The target is adenylate kinase from Cyanobacteriota.

Target sequence: MRLVILGGSGSGKSTQAQRLGRHFDIPQISTGEILREAIANYSELGRHAQPYVARGELVPDEMMIELMRLRLKKLDVVGGWILEGYPRTAFQSEELDFLLETLGQQLDWAIYLQVPQAIMVSRSLGRSLPDDQPEIVQRRVEIFYDRTIPILEYYDRRRRLLTINGDQVPEMVEQTILNLLMSAEC

Starting nanobody, numbered sequentially along the chain: EVQLVESGGGLVQPGGSLRLSCAASGRTSSIEAMAWFRQAPGQEREFVAGIVWFDGSTLYADSVRGRFTNSRDNSKNTLYLQMNSLRAEDTAVYYCAAFDDDDFQELGSPYMADYWGQGTLVTVSS

Here is the predicted structure of the unmutated complex.
Amino acid sequence: MRLVILGGSGSGKSTQAQRLGRHFDIPQISTGEILREAIANYSELGRHAQPYVARGELVPDEMMIELMRLRLKKLDVVGGWILEGYPRTAFQSEELDFLLETLGQQLDWAIYLQVPQAIMVSRSLGRSLPDDQPEIVQRRVEIFYDRTIPILEYYDRRRRLLTINGDQVPEMVEQTILNLLMSAEC
Amino acid sequence: EVQLVESGGGLVQPGGSLRLSCAASGRTSSIEAMAWFRQAPGQEREFVAGIVWFDGSTLYADSVRGRFTNSRDNSKNTLYLQMNSLRAEDTAVYYCAAFDDDDFQELGSPYMADYWGQGTLVTVSS
């Protein structure tokens, strides 16, 4: 089983990635983990990625796909994986499909955990938001949708998108996903 | 939920030093990185320094590299910013921010912070 999990902050996607990883006995992979390791080890790619992170910029796609290629060739992912934090753009979605093709593999599903915008704002910002900065909250939500909608359209057109109601207790969200994965075996 | 509380701001002369603290409380196990941002009146909030929580790796804005040192105390879930050789342009409200695993790679962007403190004022004046 090779899955991508999508959702905004507060959607519960990390919780569901852990639950699905335990259920299928497959590794949870995050691009944050891959970048953290590369930066901490002062690898060539890590040293080149660090300035982008410090400026609040996404790492260039060429660099990210190479990090991903190295990760997906490892023996611990032979039985599948759950990927979190990548793709972050429609272009990266295409690049992931191309990479998997070169490995003789295919993405099974992109799973989108959908929650109402108000819940996403509430969960992601907590109560520590400065009282004079509502623009930061609004801009964060805008960035999420601007990046995510094209990804959803990409996978939907390829019939590999599962949209899940994320506004449920974690056990119910997991059961909903598993039920759909079982019924989608065609 | 995570709460962040900054302290240590104040008035200092050019060339002086200050140490800022940010204490994190609540569900801190979700924190993968923390950072300091600052905002002067009429300016956008800008990145100052960041730290990856799991291994203590540090990142600095070019404007503060060599003058500011980021550090952490895992046992207290506390981020520190040691500010040396302070200049008038360092005058700002300093904000602590925390980031989850997905937002860590953009810890230089204020728009990707998951949690904020209320800020502490640093004034550098002759």
């Amino acid at each position: 089983m090779r899955l991508v999990i999508l959702g905004g902050s507060g959607s519960g996607k990390s919780t569901q990635a852990q639950r699905l990883g335990r259920h299928f006995d497959i590794p949870q992979i995050s691009t944050g983990e891959i970048l953290r390791e590369a930066i901490a080890n002062y690898s060539e790619l890590g040293r080149h990625a660090q300035p982008y992170v410090a400026r609040g910029e996404l790492v260039p796609d060429e660099m990210m796909i190479e990090l991903m290629r190295l990760r997906l060739k490892k023996l611990d992912v032979v039985g599948g994986w759950i990927l979190e934090g990548y793709p972050r753009t429609a272009f990266q979605s295409e690049e992931l499909d191309f990479l998997l093709e070169t490995l003789g593999q295919q993405l099974d599903w992109a799973i989108y955990l959908q929650v109402p915008q108000a819940i996403m704002v509430s969960r992601s910002l907590g109560r520590s938001l400065p009282d004079d900065q509502p623009e930061i909250v609004q801009r964060r939500v805008e960035i999420f949708y601007d990046r995510t909608i094209p990804i959803l359209e990409y996978y939907d057109r390829r019939r590999r998108l599962l949209t899940i109601n994320g506004d449920q207790v974690p056990e119910m969200v997991e059961q909903t996903i598993l039920n759909l994965l079982m019924s989608a075996e065609c | 939920e995570v709460q962040l509380v900054e302290s240590g701001g104040g008035l200092v002369q050019p060339g002086g030093s200050l140490r800022l603290s940010c204490a994190a409380s609540g569900r801190t196990s979700s924190i993968e990185a923390m950072a300091w941002f600052r905002q002067a009146p009429g300016q956008e909030r800008e990145f100052v320094a960041g730290i990856v929580w799991f291994d203590g790796s540090t990142l600095y804005a070019d404007s503060v590299r060599g003058r500011f040192t980021n550090s952490r105390d895992n046992s207290k879930n506390t981020l520190y910013l040691q500010m040396n050789s302070l200049r008038a342009e360092d005058t700002a409200v300093y904000y602590c921010a925390a980031f989850d695993d997905d937002d860590f790679q953009e810890l230089g962007s204020p728009y990707m912070a998951d949690y904020w403190g209320q800020g502490t004022l640093v004034t550098v004046s002759s």

All structures and binding outcomes described here are computational predictions, and none has been measured.

## Variant 1

With Q105P+G108K+Y111D, all in CDR3, the modelled interaction gets weaker. In the parent, Q105 packs against target L35, while Y111 lies on target I136, R139 and I143 and hydrogen-bonds through its backbone to R140. Proline loses the L35 contact, and the new lysine only grazes the target. D111 forms a salt bridge with target R139 but gives up I136 and R140, and the pose shifts. A new charge pair apparently cannot offset the combined losses.

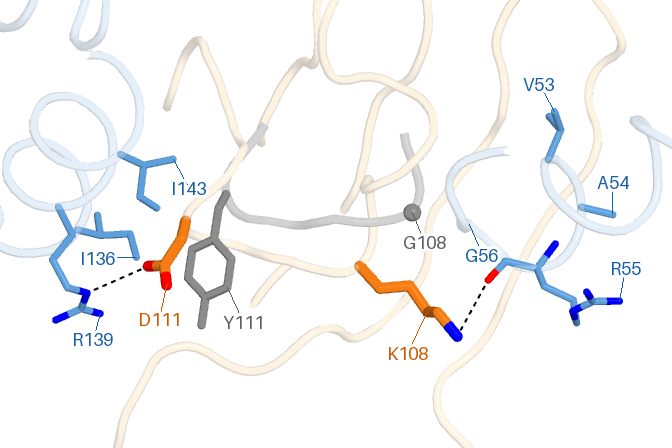
Y111D and G108K near target R55, G56, I136, R139 and I143, with old side chains gray, new ones orange and target residues blue. Each close-up shows one of several predicted models, with close polar atoms joined by dashes; the text counts only contacts that most of the models share.

## Variant 2

D100H+D102H+Y111W scores far below the parent. Binder position 100 has no steady contact either way. D102 had a salt bridge with target K13 and a backbone hydrogen bond to R88, and histidine keeps neither. W111 holds on to target I136 and R140 but loses R139 and I143. Removing the acid beside a lysine is plausibly costly, though the tryptophan may share the blame.

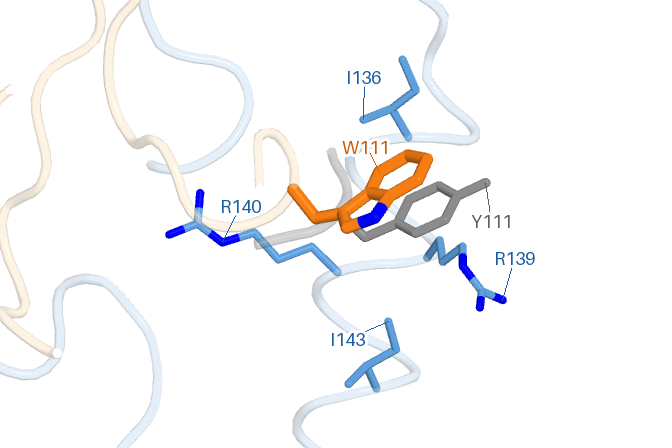
Y111W beside target I136, R139, R140 and I143.

## Variant 3

By the model, D101V+F104M+Y111K is much less likely to bind. No reliable pose emerges, so only the old contacts can guide us. Binder D101 hydrogen-bonds to target S30 and pairs with R36, which a valine side chain cannot do. Methionine replaces the ring resting on target G32 and L35, and K111 would bring positive charge close to target arginines.

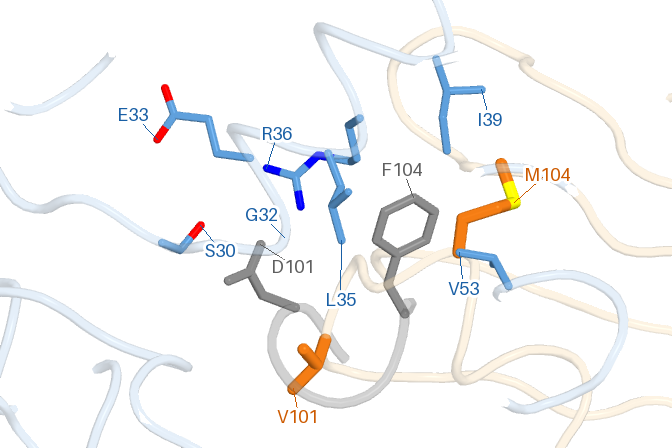
D101V and F104M, laid onto the parent's pose, near target S30, G32, L35 and R36.

## Variant 4

D55F+Q105V+E106D weakens the modelled interaction. In CDR2, F55 gains packing against target I39 and V53, but in CDR3, V105 leaves target L35. E106 had salt bridges to target R88 and R147; the shorter aspartate keeps the L58 contact and adds a backbone bond to G56, yet pairs with neither arginine. The pose shifts, and binder Y111 and M112 lose their bonds to target R140. Reach may matter as much as charge at 106.

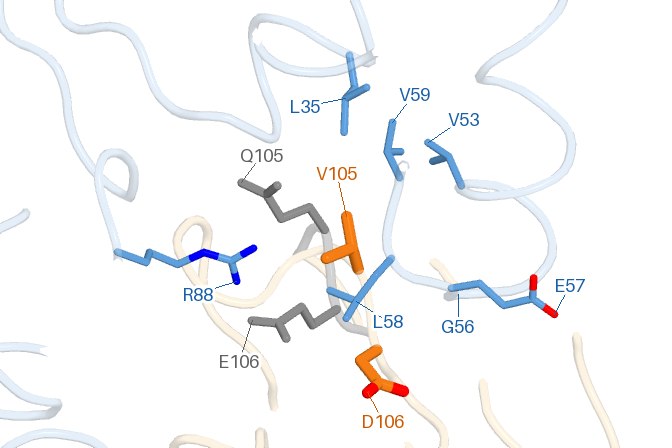
Q105V and E106D among target L35, G56, L58 and R88.

## Variant 5

For D100N+D101M+F104L, predicted binding is far weaker, and the model cannot place the nanobody with confidence. Methionine removes the carboxylate that meets target S30 and R36, and leucine removes the flat ring against target G32 and L35. Binder positions 101 and 104 again change together, so their effects cannot be separated.

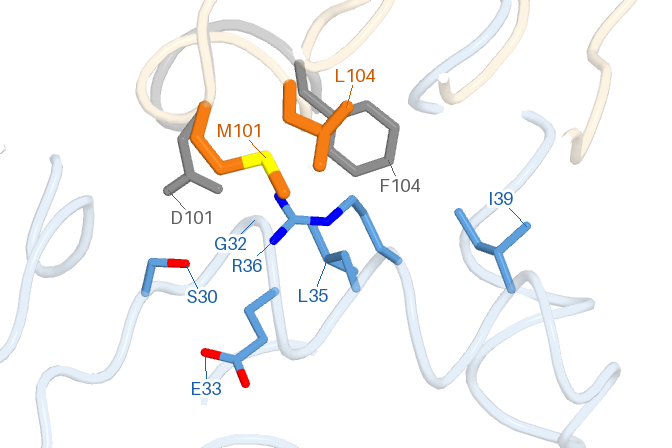
D101M and F104L, superimposed on the parent's pose, beside target S30, G32, L35 and R36.

## Variant 6

The single mutation Y115T scores below the parent. This CDR3 tyrosine has no steady target contact, and threonine merely brushes target R127. The contacts do not explain the drop; perhaps the ring supports the loop's own shape.

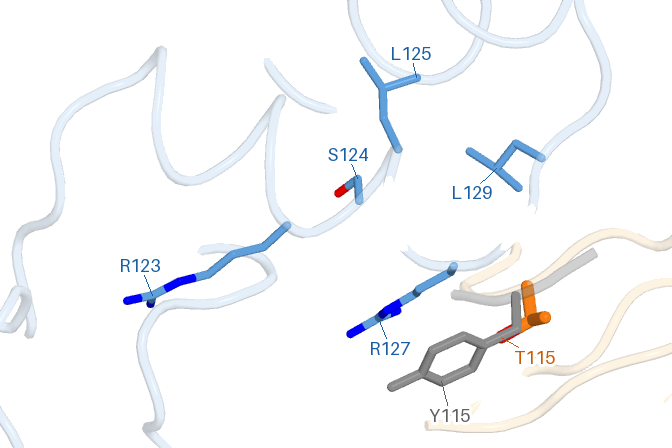
Y115T near target R123, R127 and L129.

## Variant 7

Q105W+S109H+P110Y makes binding much less likely, by the model, and yields no dependable pose. In the parent, Q105 lies against target L35, S109 has no lasting contact and P110 just reaches target I136. Bulky rings may crowd this stretch of CDR3, and losing proline's constraint may alter its shape.

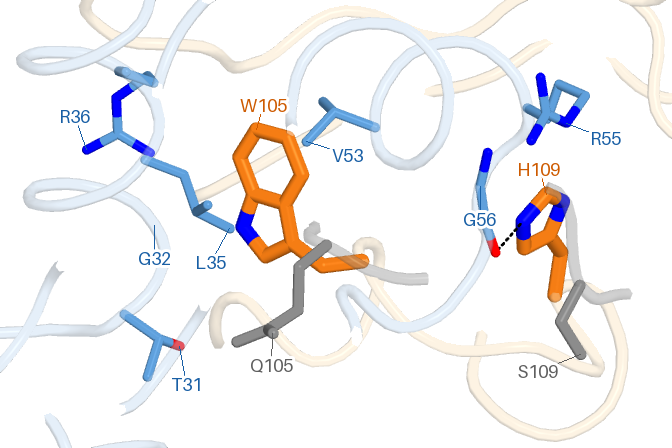
Q105W and S109H with target G32, L35, R36 and V53.

## Variant 8

The model puts F54W+D55Y+P110W far below the parent and finds no convincing complex. Binder F54 packs against target R36, whereas D55 and P110 touch little or nothing. All the replacements are larger aromatics, so the added bulk may not fit, though no single mutation can be blamed.

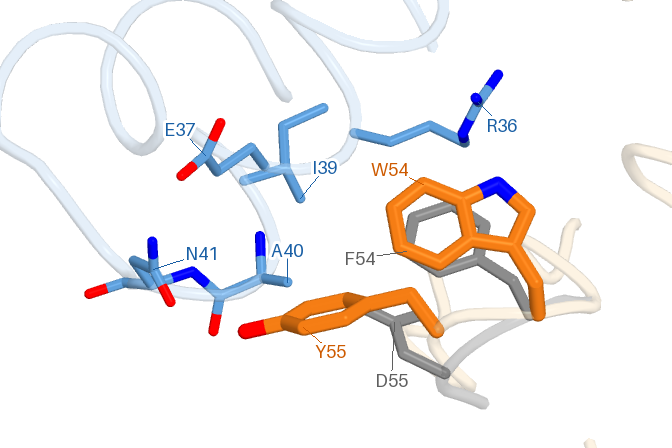
F54W and D55Y, laid onto the parent's pose, near target R36, I39 and A40.

## Variant 9

With F54Y+L59Q+E106Y, the modelled interaction gets much weaker and the pose is uncertain. In CDR2, Y54 adds a hydroxyl to the ring that met target R36, and Q59 replaces a leucine that skimmed target A54. The clearest chemical loss is at binder 106, where tyrosine cannot reproduce the salt bridges to target R88 and R147.

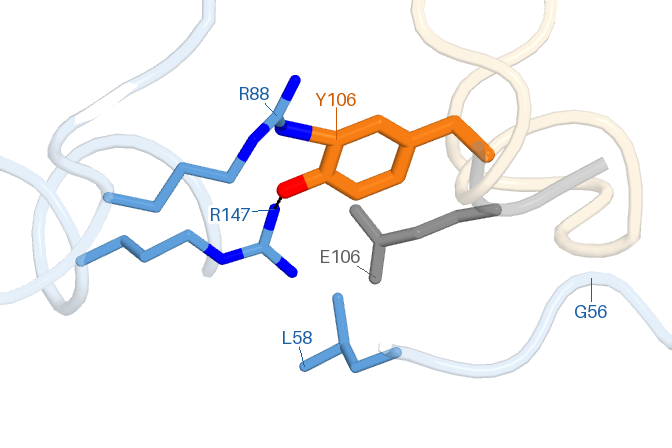
E106Y beside target G56, L58, R88 and R147.

## Variant 10

D102E strengthens the modelled interaction. The aspartate paired with target K13 but sat close to the like-charged E84. Glutamate, one methylene longer, keeps that salt bridge, escapes the close approach to E84, and both packs against target G85 and hydrogen-bonds to its backbone. Better placement of the same charge probably outweighs the lost backbone bond to target R88 and the lost contact between framework Y95 and target P130. This variant becomes the parent.

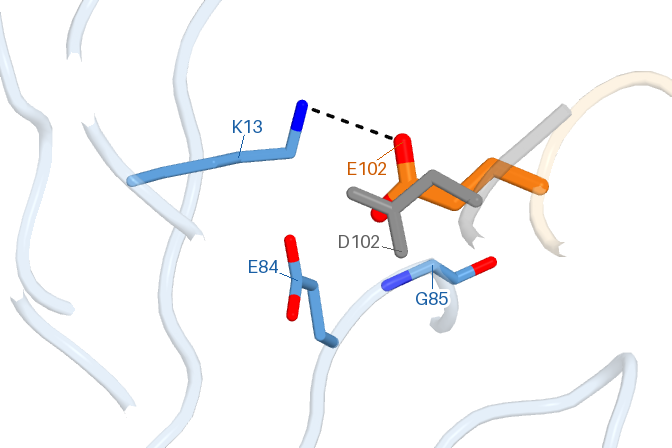
D102E with target K13, E84 and G85.

## Variant 11

L107F scores far below the new parent. The leucine only grazes target G56, and phenylalanine does little more at target V53. The pose shifts: binder L59 and Y111 gain packing, but binder E32 loses its salt bridge to target R36, and binder V52 and F54 come away from target V53 and I39. In this background, the ring seems to displace useful contacts.

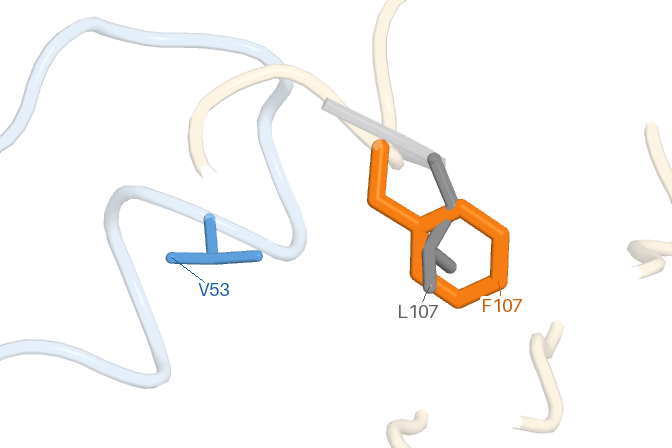
L107F near target V53, with the old binder laid onto the new pose.

## Variant 12

G108T lowers the predicted likelihood of binding. Glycine has no steady contact, and threonine adds only a light touch on target R55 and G56. Elsewhere, binder E102 loses its bond to target G85, F104 leaves target G32, and D101 approaches the negative target E84. In this parent, the branched residue may distort the rest of CDR3.

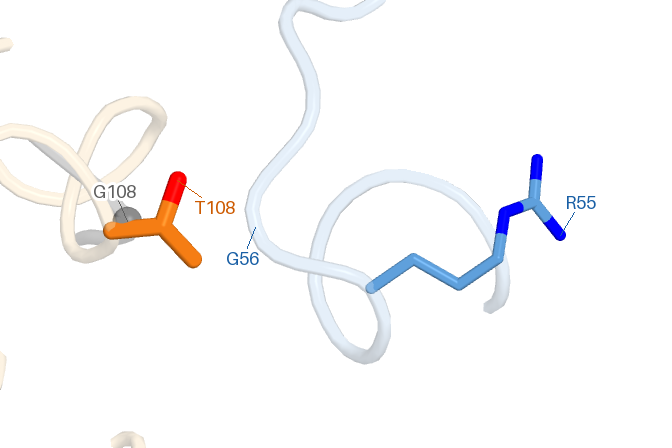
G108T beside target R55 and G56.

## Variant 13

D101E leaves the modelled interaction about the same. In the current parent, D101 hydrogen-bonds to target S30 and the backbone of G32. Glutamate trades these bonds for packing on S30 and lies close to target E84. The contacts look poorer, so they do not explain the tie. The parent keeps D101.

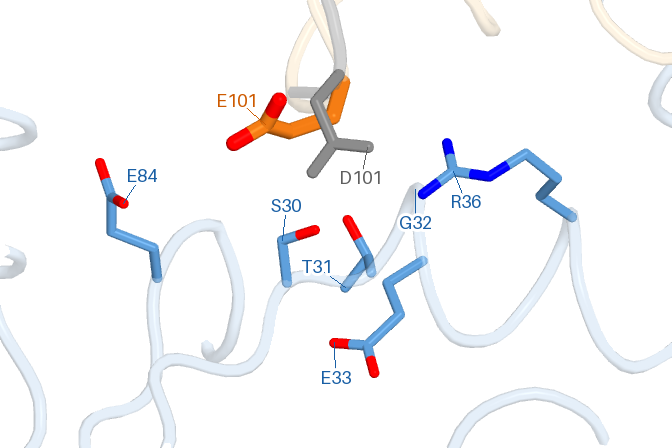
D101E near target S30, G32 and E84.

## Variant 14

D55A+D101E+L107F is more likely to bind, by the model. Binder D55 hydrogen-bonded to target Q50; alanine does so through its backbone and also packs on target V53 and A54. E101 bonds to target S30. F107 now rests on target A54, R55 and G56, and binder F54 gains target L35 and V53, although binder S57 loses target A54.

Neither D101E nor L107F helped alone. A small, uncharged residue at binder 55 may let both loops settle around this helix, but D55A is never tested by itself. The whole set carries forward.

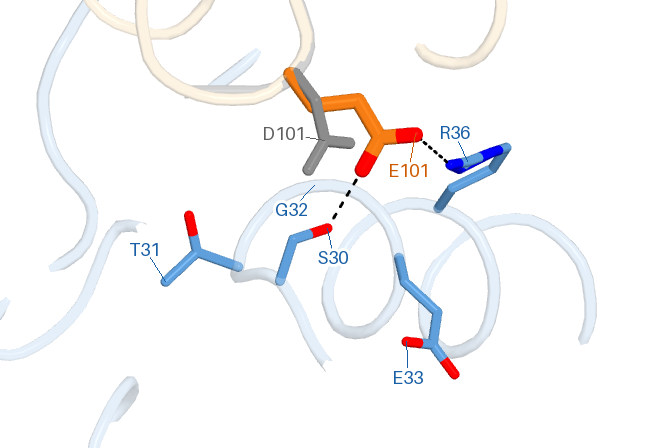
D101E with target S30, T31, G32 and R36.

## Variant 15

Predicted binding falls sharply with E101G+Q105M+M112W, and no pose is trustworthy. Glycine deletes the side chain that bonds to target S30. Binder Q105 now packs on target L35 and L58 and hydrogen-bonds to the backbones of E57 and V59; methionine offers similar length without the polar amide. W112 adds bulk where the binder's backbone bonds to target R140. Any of these could contribute.

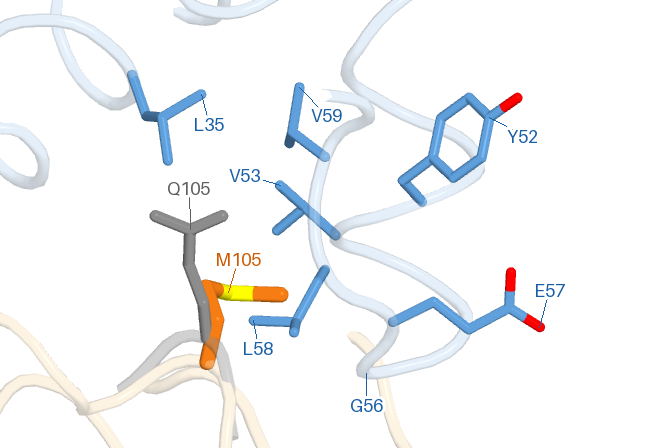
Q105M among target L35, E57, L58 and V59.

## Variant 16

F54Y+A55P+Y111R scores far below the parent, without a reliable pose. Y54 would bring a hydroxyl into a largely nonpolar contact with target L35, R36, I39 and V53. Proline restricts the backbone through which binder A55 bonds to target Q50. R111 replaces a well-packed ring with a positive charge that target R139 and R140 may repel.

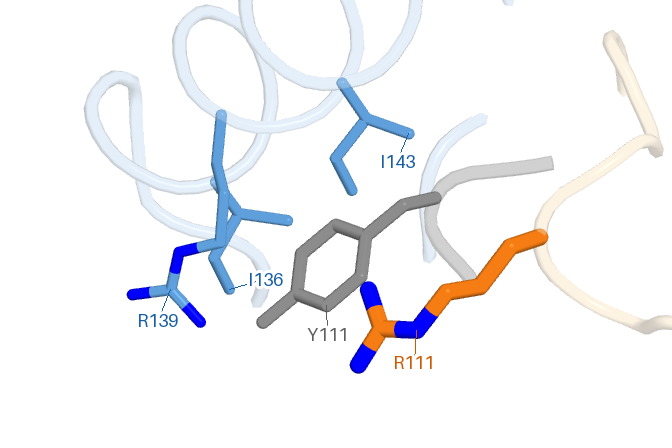
Y111R beside target I136, R139 and I143.

## Variant 17

With D100G+D103G+G108T, the modelled interaction gets stronger. Binder 100 still has no steady contact, G103 gives up a salt bridge to target R140, and T108 only brushes target R55 and G56. The gains appear at binder E101, which now hydrogen-bonds to target T31 and the backbones of T31 and G32, while E102 loses target G85.

The glycines may give this acidic loop more freedom and less internal repulsion. G108T was unfavorable alone in an earlier parent, and its role here is unresolved. This variant is the new parent.

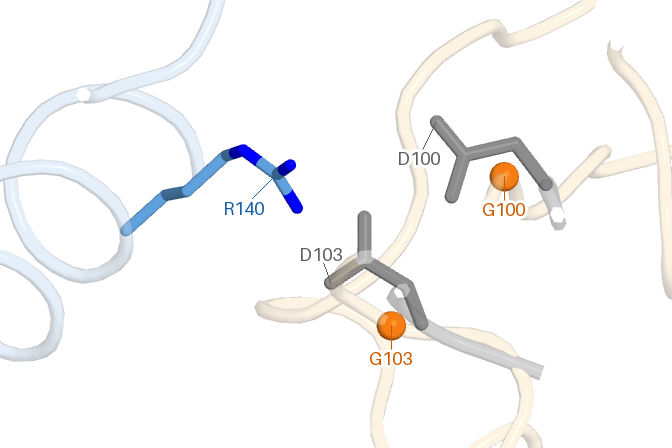
D103G and D100G, shown with target R140.

## Variant 18

E101S+F104Y+Q105K is much less likely to bind, by the model, which settles on no clear pose. Serine is probably too short to reproduce E101's bonds to target T31 and G32. Y104 adds a hydroxyl to the ring on target G32 and L35, and K105 replaces a neutral amide with a charge near target L58 and V59.

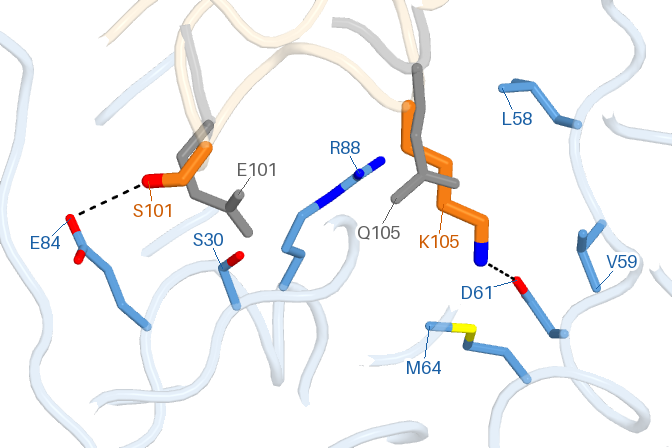
Q105K and E101S near target S30, L58, V59 and E84.

## The final design

The best design is variant 17, which carries D55A+D100G+D101E+D102E+D103G+L107F+G108T. It scores far above the starting nanobody, and its predicted interface is confident.

Final sequence: EVQLVESGGGLVQPGGSLRLSCAASGRTSSIEAMAWFRQAPGQEREFVAGIVWFAGSTLYADSVRGRFTNSRDNSKNTLYLQMNSLRAEDTAVYYCAAFGEEGFQEFTSPYMADYWGQGTLVTVSS

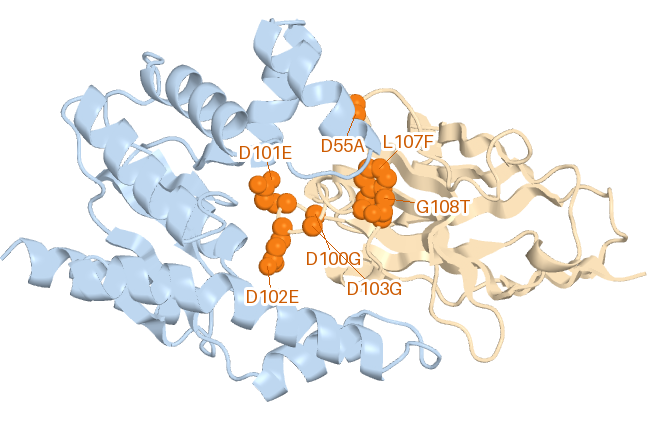
The whole final complex, with the target pale blue, the binder pale orange and side chains that differ from the start as orange spheres.

The predictions favor well-placed acids in CDR3. Binder E102 pairs with target K13 and R140, E106 with R88 and R147, and D114 with R140, while E101 hydrogen-bonds at target T31 and G32. In CDR1, E32 pairs with target R36. Glutamate over aspartate at binder 102 is the only gain isolated to one mutation. Not every acid is needed, since the best design has glycine at 100 and 103.

Around these charges, the model favors phenylalanine at binder 54 and 104 against target L35 and its neighbors, glutamine at 105 against target L35 and E57 to V59, and tyrosine at 111 on target I136, R139 and I143. Most of this evidence comes from combined mutations. A small residue at binder 55 accompanies F107 on target A54 to G56, but F107 and T108 succeed only alongside other changes.

The predictions argue against removing the acids at binder 101, 102 or 106, shortening E106, putting a charge at 111, adding several bulky rings at once, and replacing Y115 with threonine, even though that tyrosine has no steady target contact.